# Side-chain replacements in a nanobody designed against a Rhodococcus Wbl-type protein

The surface covered by the nanobody lay across helices and adjoining loops of a 4Fe-4S Wbl-type domain-containing protein from Rhodococcus, and it mixed nonpolar side chains with charged groups and exposed backbone. All structures were modelled, and every effect on binding came from calculation rather than measurement.

Target sequence: MTARRSAPTVLPCSIDPQSWDIDEGSYRAGRDAQRECFQCPRLAACRAEVAKMIAAGDPPQSTIWAGVAYRHDGTAVATDRELRVYYSRVEGQRAIERGSAA

Starting nanobody: QVQLQESGGGLVQAGGSLRLSCAASRSTSPPVEENWYRQPPGMQRELVATISSNGIAYYADSVKGRFTISRDRARNTVYLQMNSLKPEDTGVYYCNALILRPGELVVNDYWGQGTQVTVSS

Folding the sequences together gives this model.
């Protein structure tokens, strides 16, 4: 379900918040979350909120806000190539942890 | 580079109507979002209306029910129909487009130069 209806009361990020956490999800889930943000009627408001956070020296960390993925140090993942590299590392680390957890 | 040009501003009596237009130069990427902002005299620029890539609109509470944002993709033009205008609606109105270029995951903001709207009592 998309947030395209003229009066949506439930936002996609509130339904599946794990897809907005870039340390927990997959590349595909992250790209889908970004696309949902760009279709969201609250995008401009979310962008304004992020700008306030950044100006205060407290950028988003390890999450997607307003369609932009932020690393744990608060830097934006600006390109698709960088995002693929990021998720490759996250997925690889989880596989190592899974393999050693037995 | 995308250039935006607003038109349709002017002087109007309270209760009147104006229709603002924002024409975009040719772009290879359609905007992910298009917005109207306004800057009242002596105040900061504020969001007035939003239209998403899917056509869903959002309005500031102060204009809800009186203003309508719409888009004509064939003409690369966004409109703001402003009805029941009040002196408080006076300000410079700016259009804004958020464009995501191929391969990039952060949007680029594009702004027009603004058009003056003055609502007399």
């Amino acid at each position: 379900m998309t947030a395209r209806r003229s009066a949506p009361t439930v936002l996609p990020c509130s339904i599946d918040p794990q897809s907005w956490d870039i340390d927990e999800g997959s590349y595909r889930a992250g790209r889908d979350a970004q696309r949902e943000c760009f279709q969201c009627p609250r995008l401009a408001a979310c962008r304004a909120e992020v700008a306030k956070m950044i100006a205060a020296g407290d950028p988003p960390q390890s999450t997607i806000w307003a369609g932009v993925a932020y690393r744990h140090d608060g830097t934006a993942v600006a390109t698709d190539r960088e995002l693929r590299v990021y998720y490759s590392r996250v997925e690889g680390q989880r596989a190592i942890e899974r393999g050693s957890a037995a | 580079q995308v250039q935006l040009q607003e038109s349709g501003g002017g002087l109007v009596q309270a209760g009147g109507s104006l229709r603002l237009s924002c024409a975009a130069s040719r772009s290879t990427s359609p905007p992910v979002e298009e917005n109207w902002y306004r800057q009242p005299p002596g105040m900061q620029r504020e969001l007035v209306a939003t239209i998403s890539s899917n056509g869903i609109a959002y309005y500031a509470d102060s204009v809800k029910g009186r203003f309508t944002i719409s888009r004509d993709r064939a003409r690369n033009t966004v409109y703001l129909q402003m009805n029941s205008l009040k002196p408080e609606d006076t300000g410079v109105y700016y259009c804004n487009a958020l464009i995501l270029r191929p391969g990039e995951l952060v949007v680029n903001d594009y702004w027009g130069q603004g058009t003056q709207v003055t609502v007399s009592s």

Residues were numbered sequentially along each chain, not by an antibody scheme. At the start, the binder's CDR1 lay against target Phe38, Leu43 and Ala44, and CDR2 against Gln39 and Pro41. CDR3 reached target Phe38, Arg47 and the stretch from Ala78 to Leu83. Each variant carried several replacements in the binder and was compared with the template, the best design up to that point.

## CDR3 and CDR2 around target Arg47 and Pro41

Methionine in place of Leu98, with glutamine in place of Gly103, was predicted to impair binding. In the template, these CDR3 residues had respectively packed against target Arg47 and made a backbone hydrogen bond to target Asp80. The variant could not be placed reliably, so its own contacts were unknown.

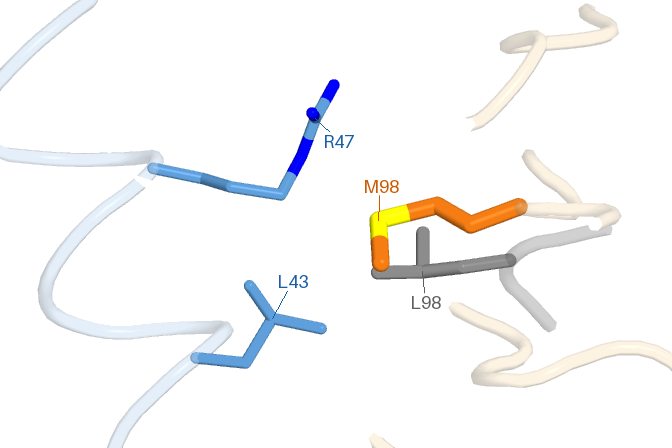
Methionine in place of Leu98 near target Leu43 and Arg47, with the old side chain gray, the new one orange and target residues blue. Each close-up shows one of several predicted models, with close polar atoms joined by dashes; the text counts only contacts that most of the models share.

Asparagine in place of both Ser53 and Asp109 also gave a predicted loss, with no dependable pose. Ser53 had only grazed target Phe38 and Gln39, whereas Asp109 had formed a salt bridge with target Arg47. Removing that negative charge was a plausible cause.

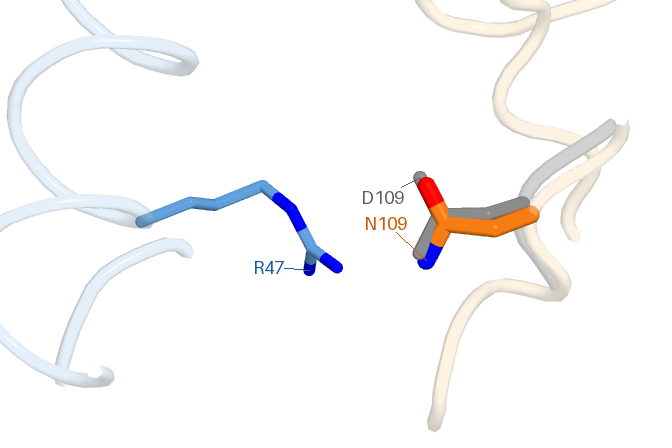
Asparagine in place of Asp109, beside target Arg47.

Threonine in place of Ala57 and tryptophan in place of Tyr58 were together computed to be favorable. Thr57 only brushed target Pro41. Tyr58 had rested on that proline, while Trp58 lay against target Arg42, whose long side chain may suit a broad aromatic ring. Binder Thr50 and Ser52 now packed on Pro41, and binder Glu33 gained a hydrogen bond to the target's Leu43 backbone. This variant became the template.

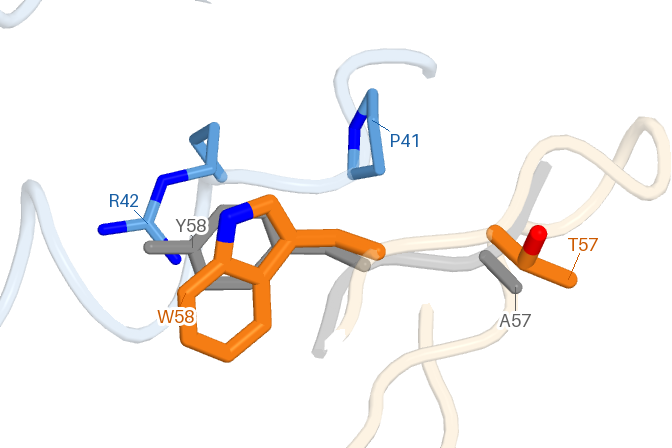
Tryptophan in place of Tyr58 and threonine in place of Ala57, with target Pro41 and Arg42.

## CDR3 and CDR1 at target Phe38 and Leu43

Glutamine in place of Leu98, combined with phenylalanine in place of Leu100, was expected to hurt binding severely. Leu98 had filled a site bounded by target Leu43, Ala44 and Arg47, and Leu100 had met target Phe38. The variant's position was uncertain, but a polar amide probably suited the first site poorly.

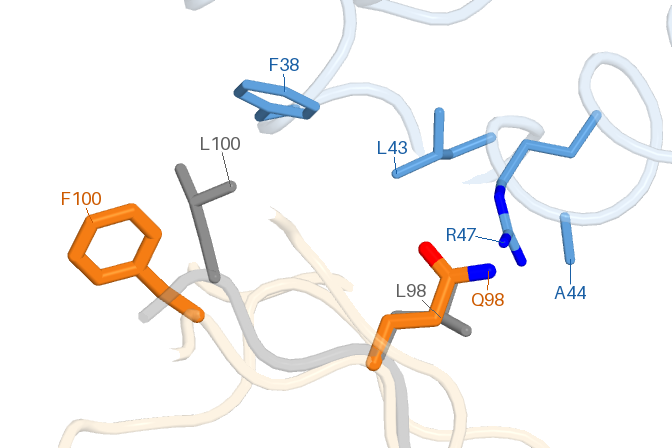
Glutamine in place of Leu98 and phenylalanine in place of Leu100, laid onto the template's pose near target Phe38, Leu43, Ala44 and Arg47.

Leucine in place of Glu33, tyrosine in place of Val106 and alanine in place of Asp109 produced a large predicted loss. No convincing complex emerged. The replacements removed the carboxylates that had bonded to the target's Leu43 and Ala44 backbone and to its Arg47, and put a bulky ring where valine had met target Val68 and Ala78. Any of these could have contributed.

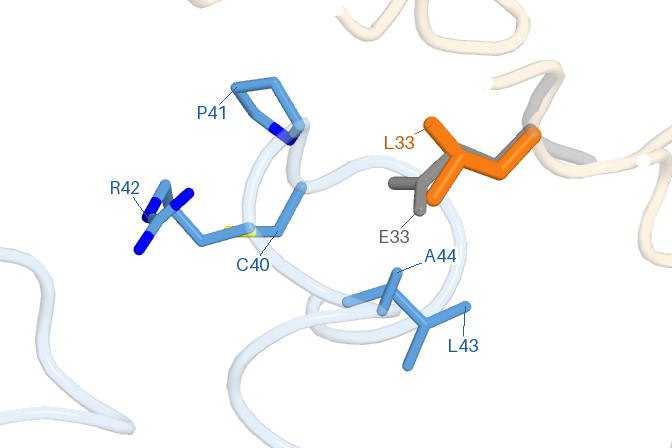
Leucine in place of Glu33, superimposed on the template's pose beside target residues Cys40 to Ala44.

## The CDR3 backbone at target Ala78, and flanking contacts

Threonine in place of Asn35, with isoleucine in place of Leu105, was computed to be unfavorable. Position 35 stayed marginal to target Ala44. Ile105 kept the packing against target Arg31, Thr79, Asp80 and Leu83 but lost the backbone hydrogen bond to Ala78, perhaps because branching near the main chain shifted the loop. Binder Thr50 and Ser52 also left target Pro41, although framework Leu47 gained contact with target Ala44 and Ala45.

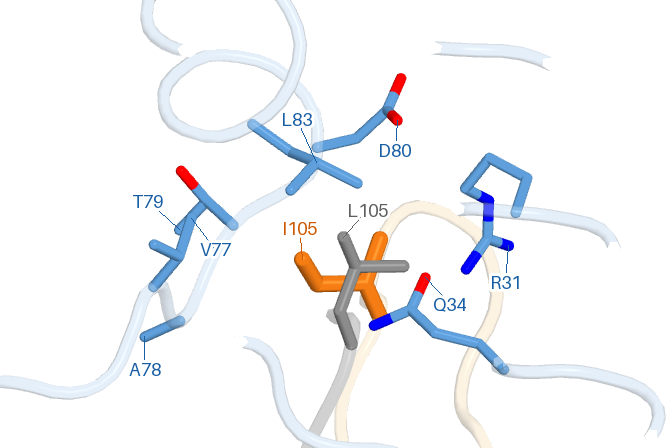
Isoleucine in place of Leu105, among target Arg31, Ala78, Thr79, Asp80 and Leu83.

Valine in place of Asn35, lysine in place of Ser52 and proline in place of Leu105 were predicted to impair binding greatly. The binding mode was left unresolved. Proline has no backbone amide hydrogen and might have disrupted the pairing with target Ala78, while lysine may have crowded target Pro41, where the small serine had sat.

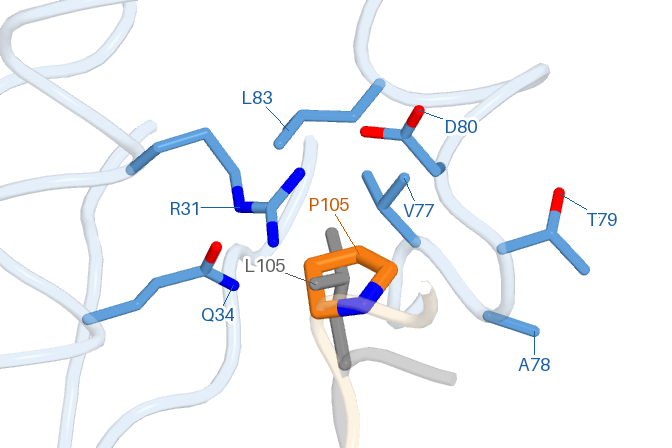
Proline in place of Leu105, near target Arg31, Ala78, Asp80 and Leu83.

Valine in place of Ser52, with leucine in place of both Val106 and Val107, yielded a predicted gain. Val52 added target Gln39 to the existing Pro41 contact. Leu106 stayed on target Val68 and Ala78, and Leu107 reached target Leu43 as well as Phe38 and Arg47. Fuller nonpolar packing apparently outweighed the loss of binder Glu33's hydrogen bonds and of binder Leu98's contact with Leu43. All three replacements entered the template.

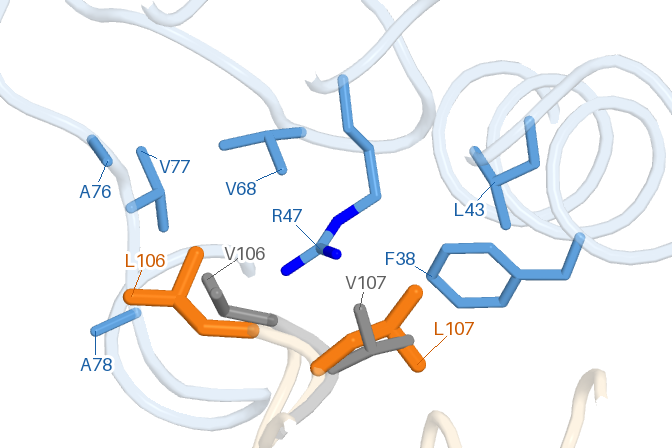
Leucine in place of Val106 and Val107, with target Phe38, Leu43, Arg47, Val68 and Ala78.

A large loss was predicted for aspartate in place of Glu33 together with glycine in place of Leu106. The shorter acid only skimmed target Leu43, on which glutamate had packed, and glycine gave up the contacts with target Val68 and Ala78. Both positions seemed to lack the necessary reach.

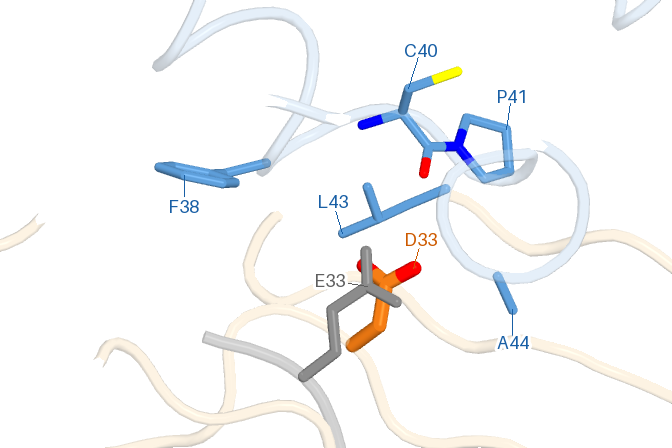
Aspartate in place of Glu33, near target Cys40, Leu43 and Ala44.

Phenylalanine in place of Leu100, this time with serine in place of Glu104, was predicted to improve binding. Phe100 kept leucine's partner, target Phe38, now as an aromatic pair. Ser104 hydrogen-bonded to the target's Ala78 backbone, which glutamate had scarcely approached. Binder Leu98 regained target Leu43, while binder Gly103 lost its bond to target Asp80 and binder Leu105 lost some packing. The variant was adopted as the template, and suggested that glutamine had been the main liability in the earlier Phe100 variant.

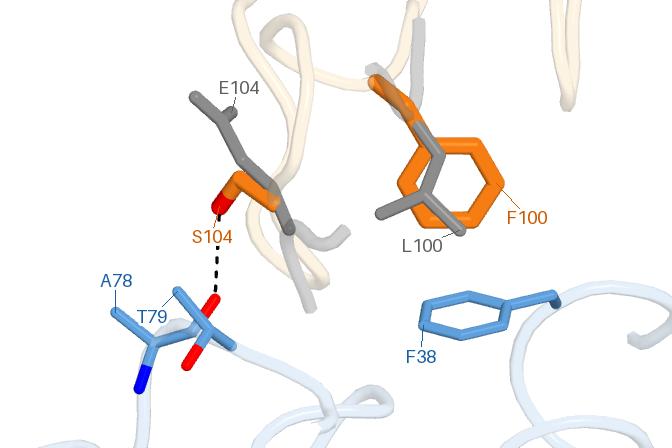
Phenylalanine in place of Leu100 and serine in place of Glu104, with target Phe38, Ala78 and Thr79.

## The three loops along target residues 38 to 47

Glutamine in place of Trp58, with leucine in place of Gly103, was computed to be strongly unfavorable. No trustworthy pose was obtained. The ring that had covered target Pro41 and Arg42 was gone. Gly103 had been only lightly in touch with target Thr79, so any cost there might have reflected loop shape.

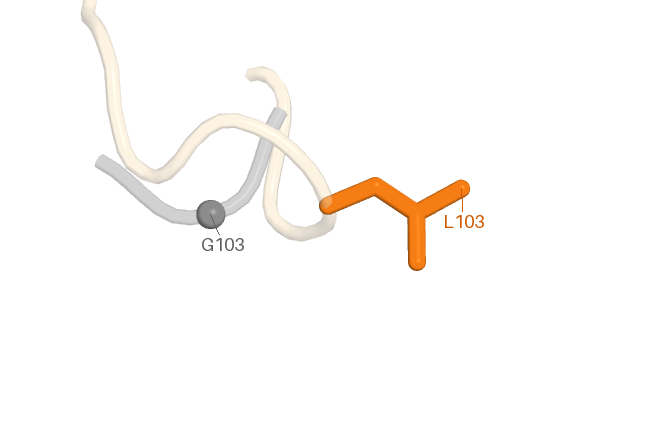
Leucine in place of Gly103, laid onto the template's pose, with no target residue near enough to be drawn.

Tryptophan in place of Val32 and alanine in place of Leu98 were expected to hurt binding considerably. Trp32 retained the packing on target Phe38 and added a hydrogen bond to its backbone, and binder Glu33 bonded to the target's Ala44 backbone. Ala98, however, lost target Leu43 and hardly reached Arg47, while binder Thr50 and Val52 came off target Pro41. The new hydrogen bonds apparently did not repay the lost packing.

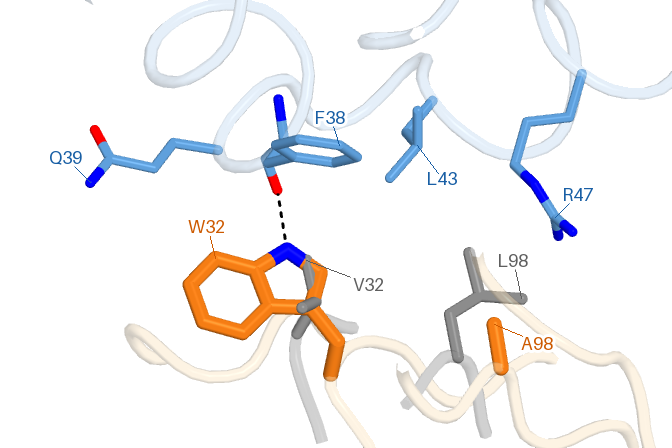
Tryptophan in place of Val32 and alanine in place of Leu98, near target Phe38, Gln39, Leu43 and Arg47.

Glycine in place of Ile56, with tyrosine in place of Trp58, led to a predicted loss. Gly56 no longer reached target Pro41, and Tyr58 held that proline but not target Arg42. Binder Thr50 and Val52 also withdrew from Pro41, suggesting that the CDR2 side chains enclosed it cooperatively.

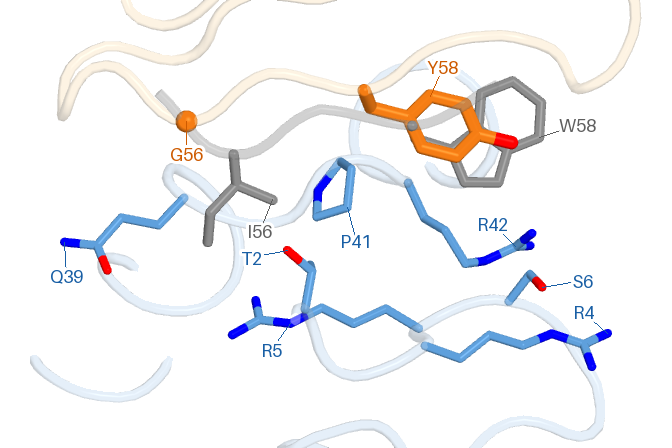
Tyrosine in place of Trp58 and glycine in place of Ile56, with target Gln39, Pro41 and Arg42.

Isoleucine in place of Leu98, glutamine in place of Leu107 and glutamate in place of Asp109 were predicted to impair binding sharply. The model could not settle on a pose. All three original residues had contacted target Arg47, the leucines by packing and aspartate by a salt bridge. Glutamate preserved the charge, so altered shape or polarity was the likelier problem.

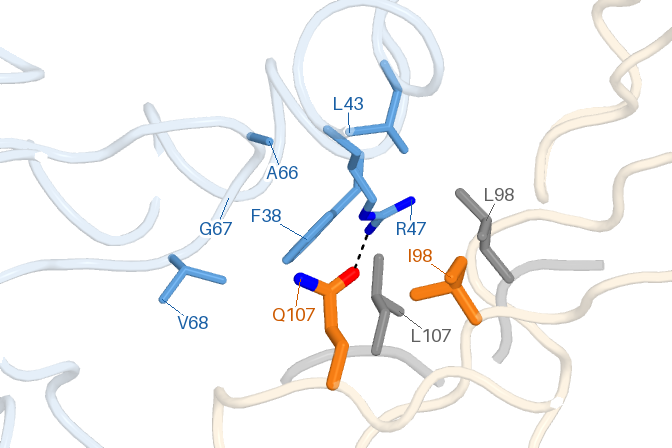
Glutamine in place of Leu107 and isoleucine in place of Leu98, near target Phe38, Leu43 and Arg47.

Glycine in place of Asn54, with tyrosine in place of Trp58, was computed to be highly unfavorable. Glycine dropped a faint contact with target Gln39. Tyr58 kept target Pro41 but exchanged Arg42 for Arg5, and binder Thr50, Val52 and Ile56 all lost Pro41, which pointed to a displaced CDR2.

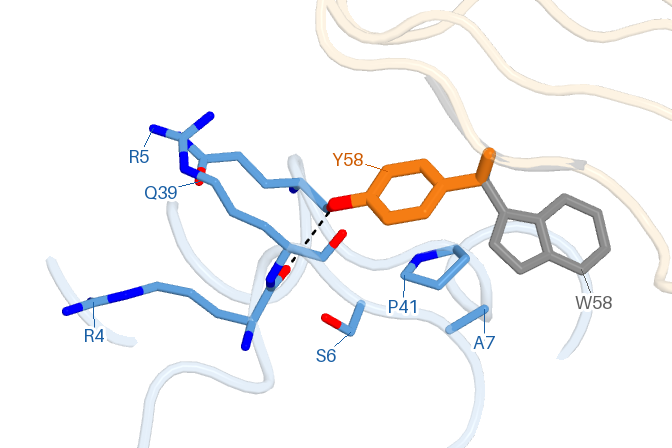
Tyrosine in place of Trp58, with the template laid onto the new pose near target Arg5, Gln39 and Pro41.

Glycine in place of Asn54, paired instead with leucine in place of Phe100, was expected to hurt binding. The light contact with target Gln39 disappeared again, while Leu100 still packed on target Phe38. These small differences did not clearly explain the outcome.

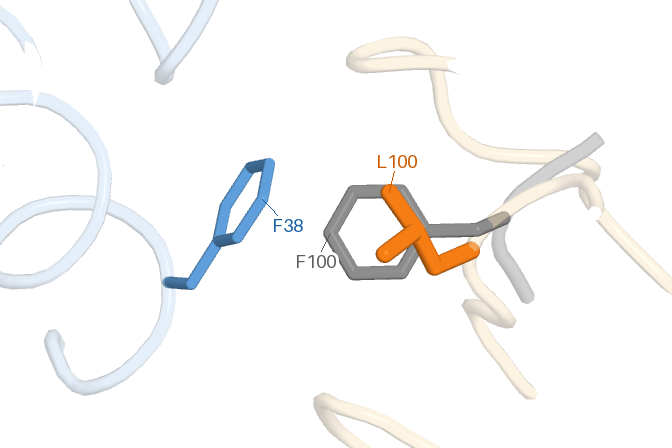
Leucine in place of Phe100, beside target Phe38.

## The interface as a whole

The best design was the template that had acquired Phe100 and Ser104, and it also carried Val52, Thr57, Trp58, Leu106 and Leu107. Its interface was modelled with confidence, and it was predicted to bind far better than the starting nanobody.

Final nanobody: QVQLQESGGGLVQAGGSLRLSCAASRSTSPPVEENWYRQPPGMQRELVATIVSNGITWYADSVKGRFTISRDRARNTVYLQMNSLKPEDTGVYYCNALIFRPGSLLLNDYWGQGTQVTVSS

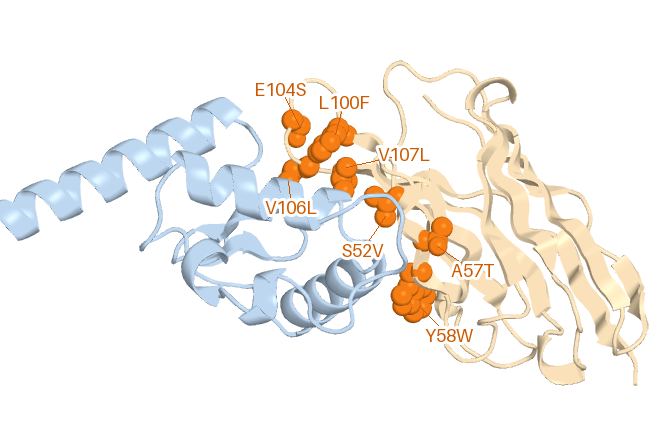
The final complex, with the target pale blue, the binder pale orange and side chains that differ from the start as orange spheres.

Although no replacement was tested alone, the predictions favored close, largely nonpolar packing. Around target Pro41 and Arg42, this came from binder Thr50, Val52, Ile56 and a large aromatic ring at position 58. Target Phe38 was best covered by binder Val32, Phe100 and Leu107, and target Leu43 by a full-length Glu33 and Leu98. At target Arg47, the favored binder arrangement was leucines at 98 and 107 with aspartate at 109. Target Ala78 was best met by a small hydroxyl side chain at binder position 104, the backbone of Leu105, and Leu106 bridging to target Val68.

The predictions argued against shortening these packing side chains, making the leucines polar, neutralizing Asp109, placing isoleucine or proline at 105, or putting glycine at the tested CDR2 positions. Extra hydrogen bonds were not favored when packing was lost with them.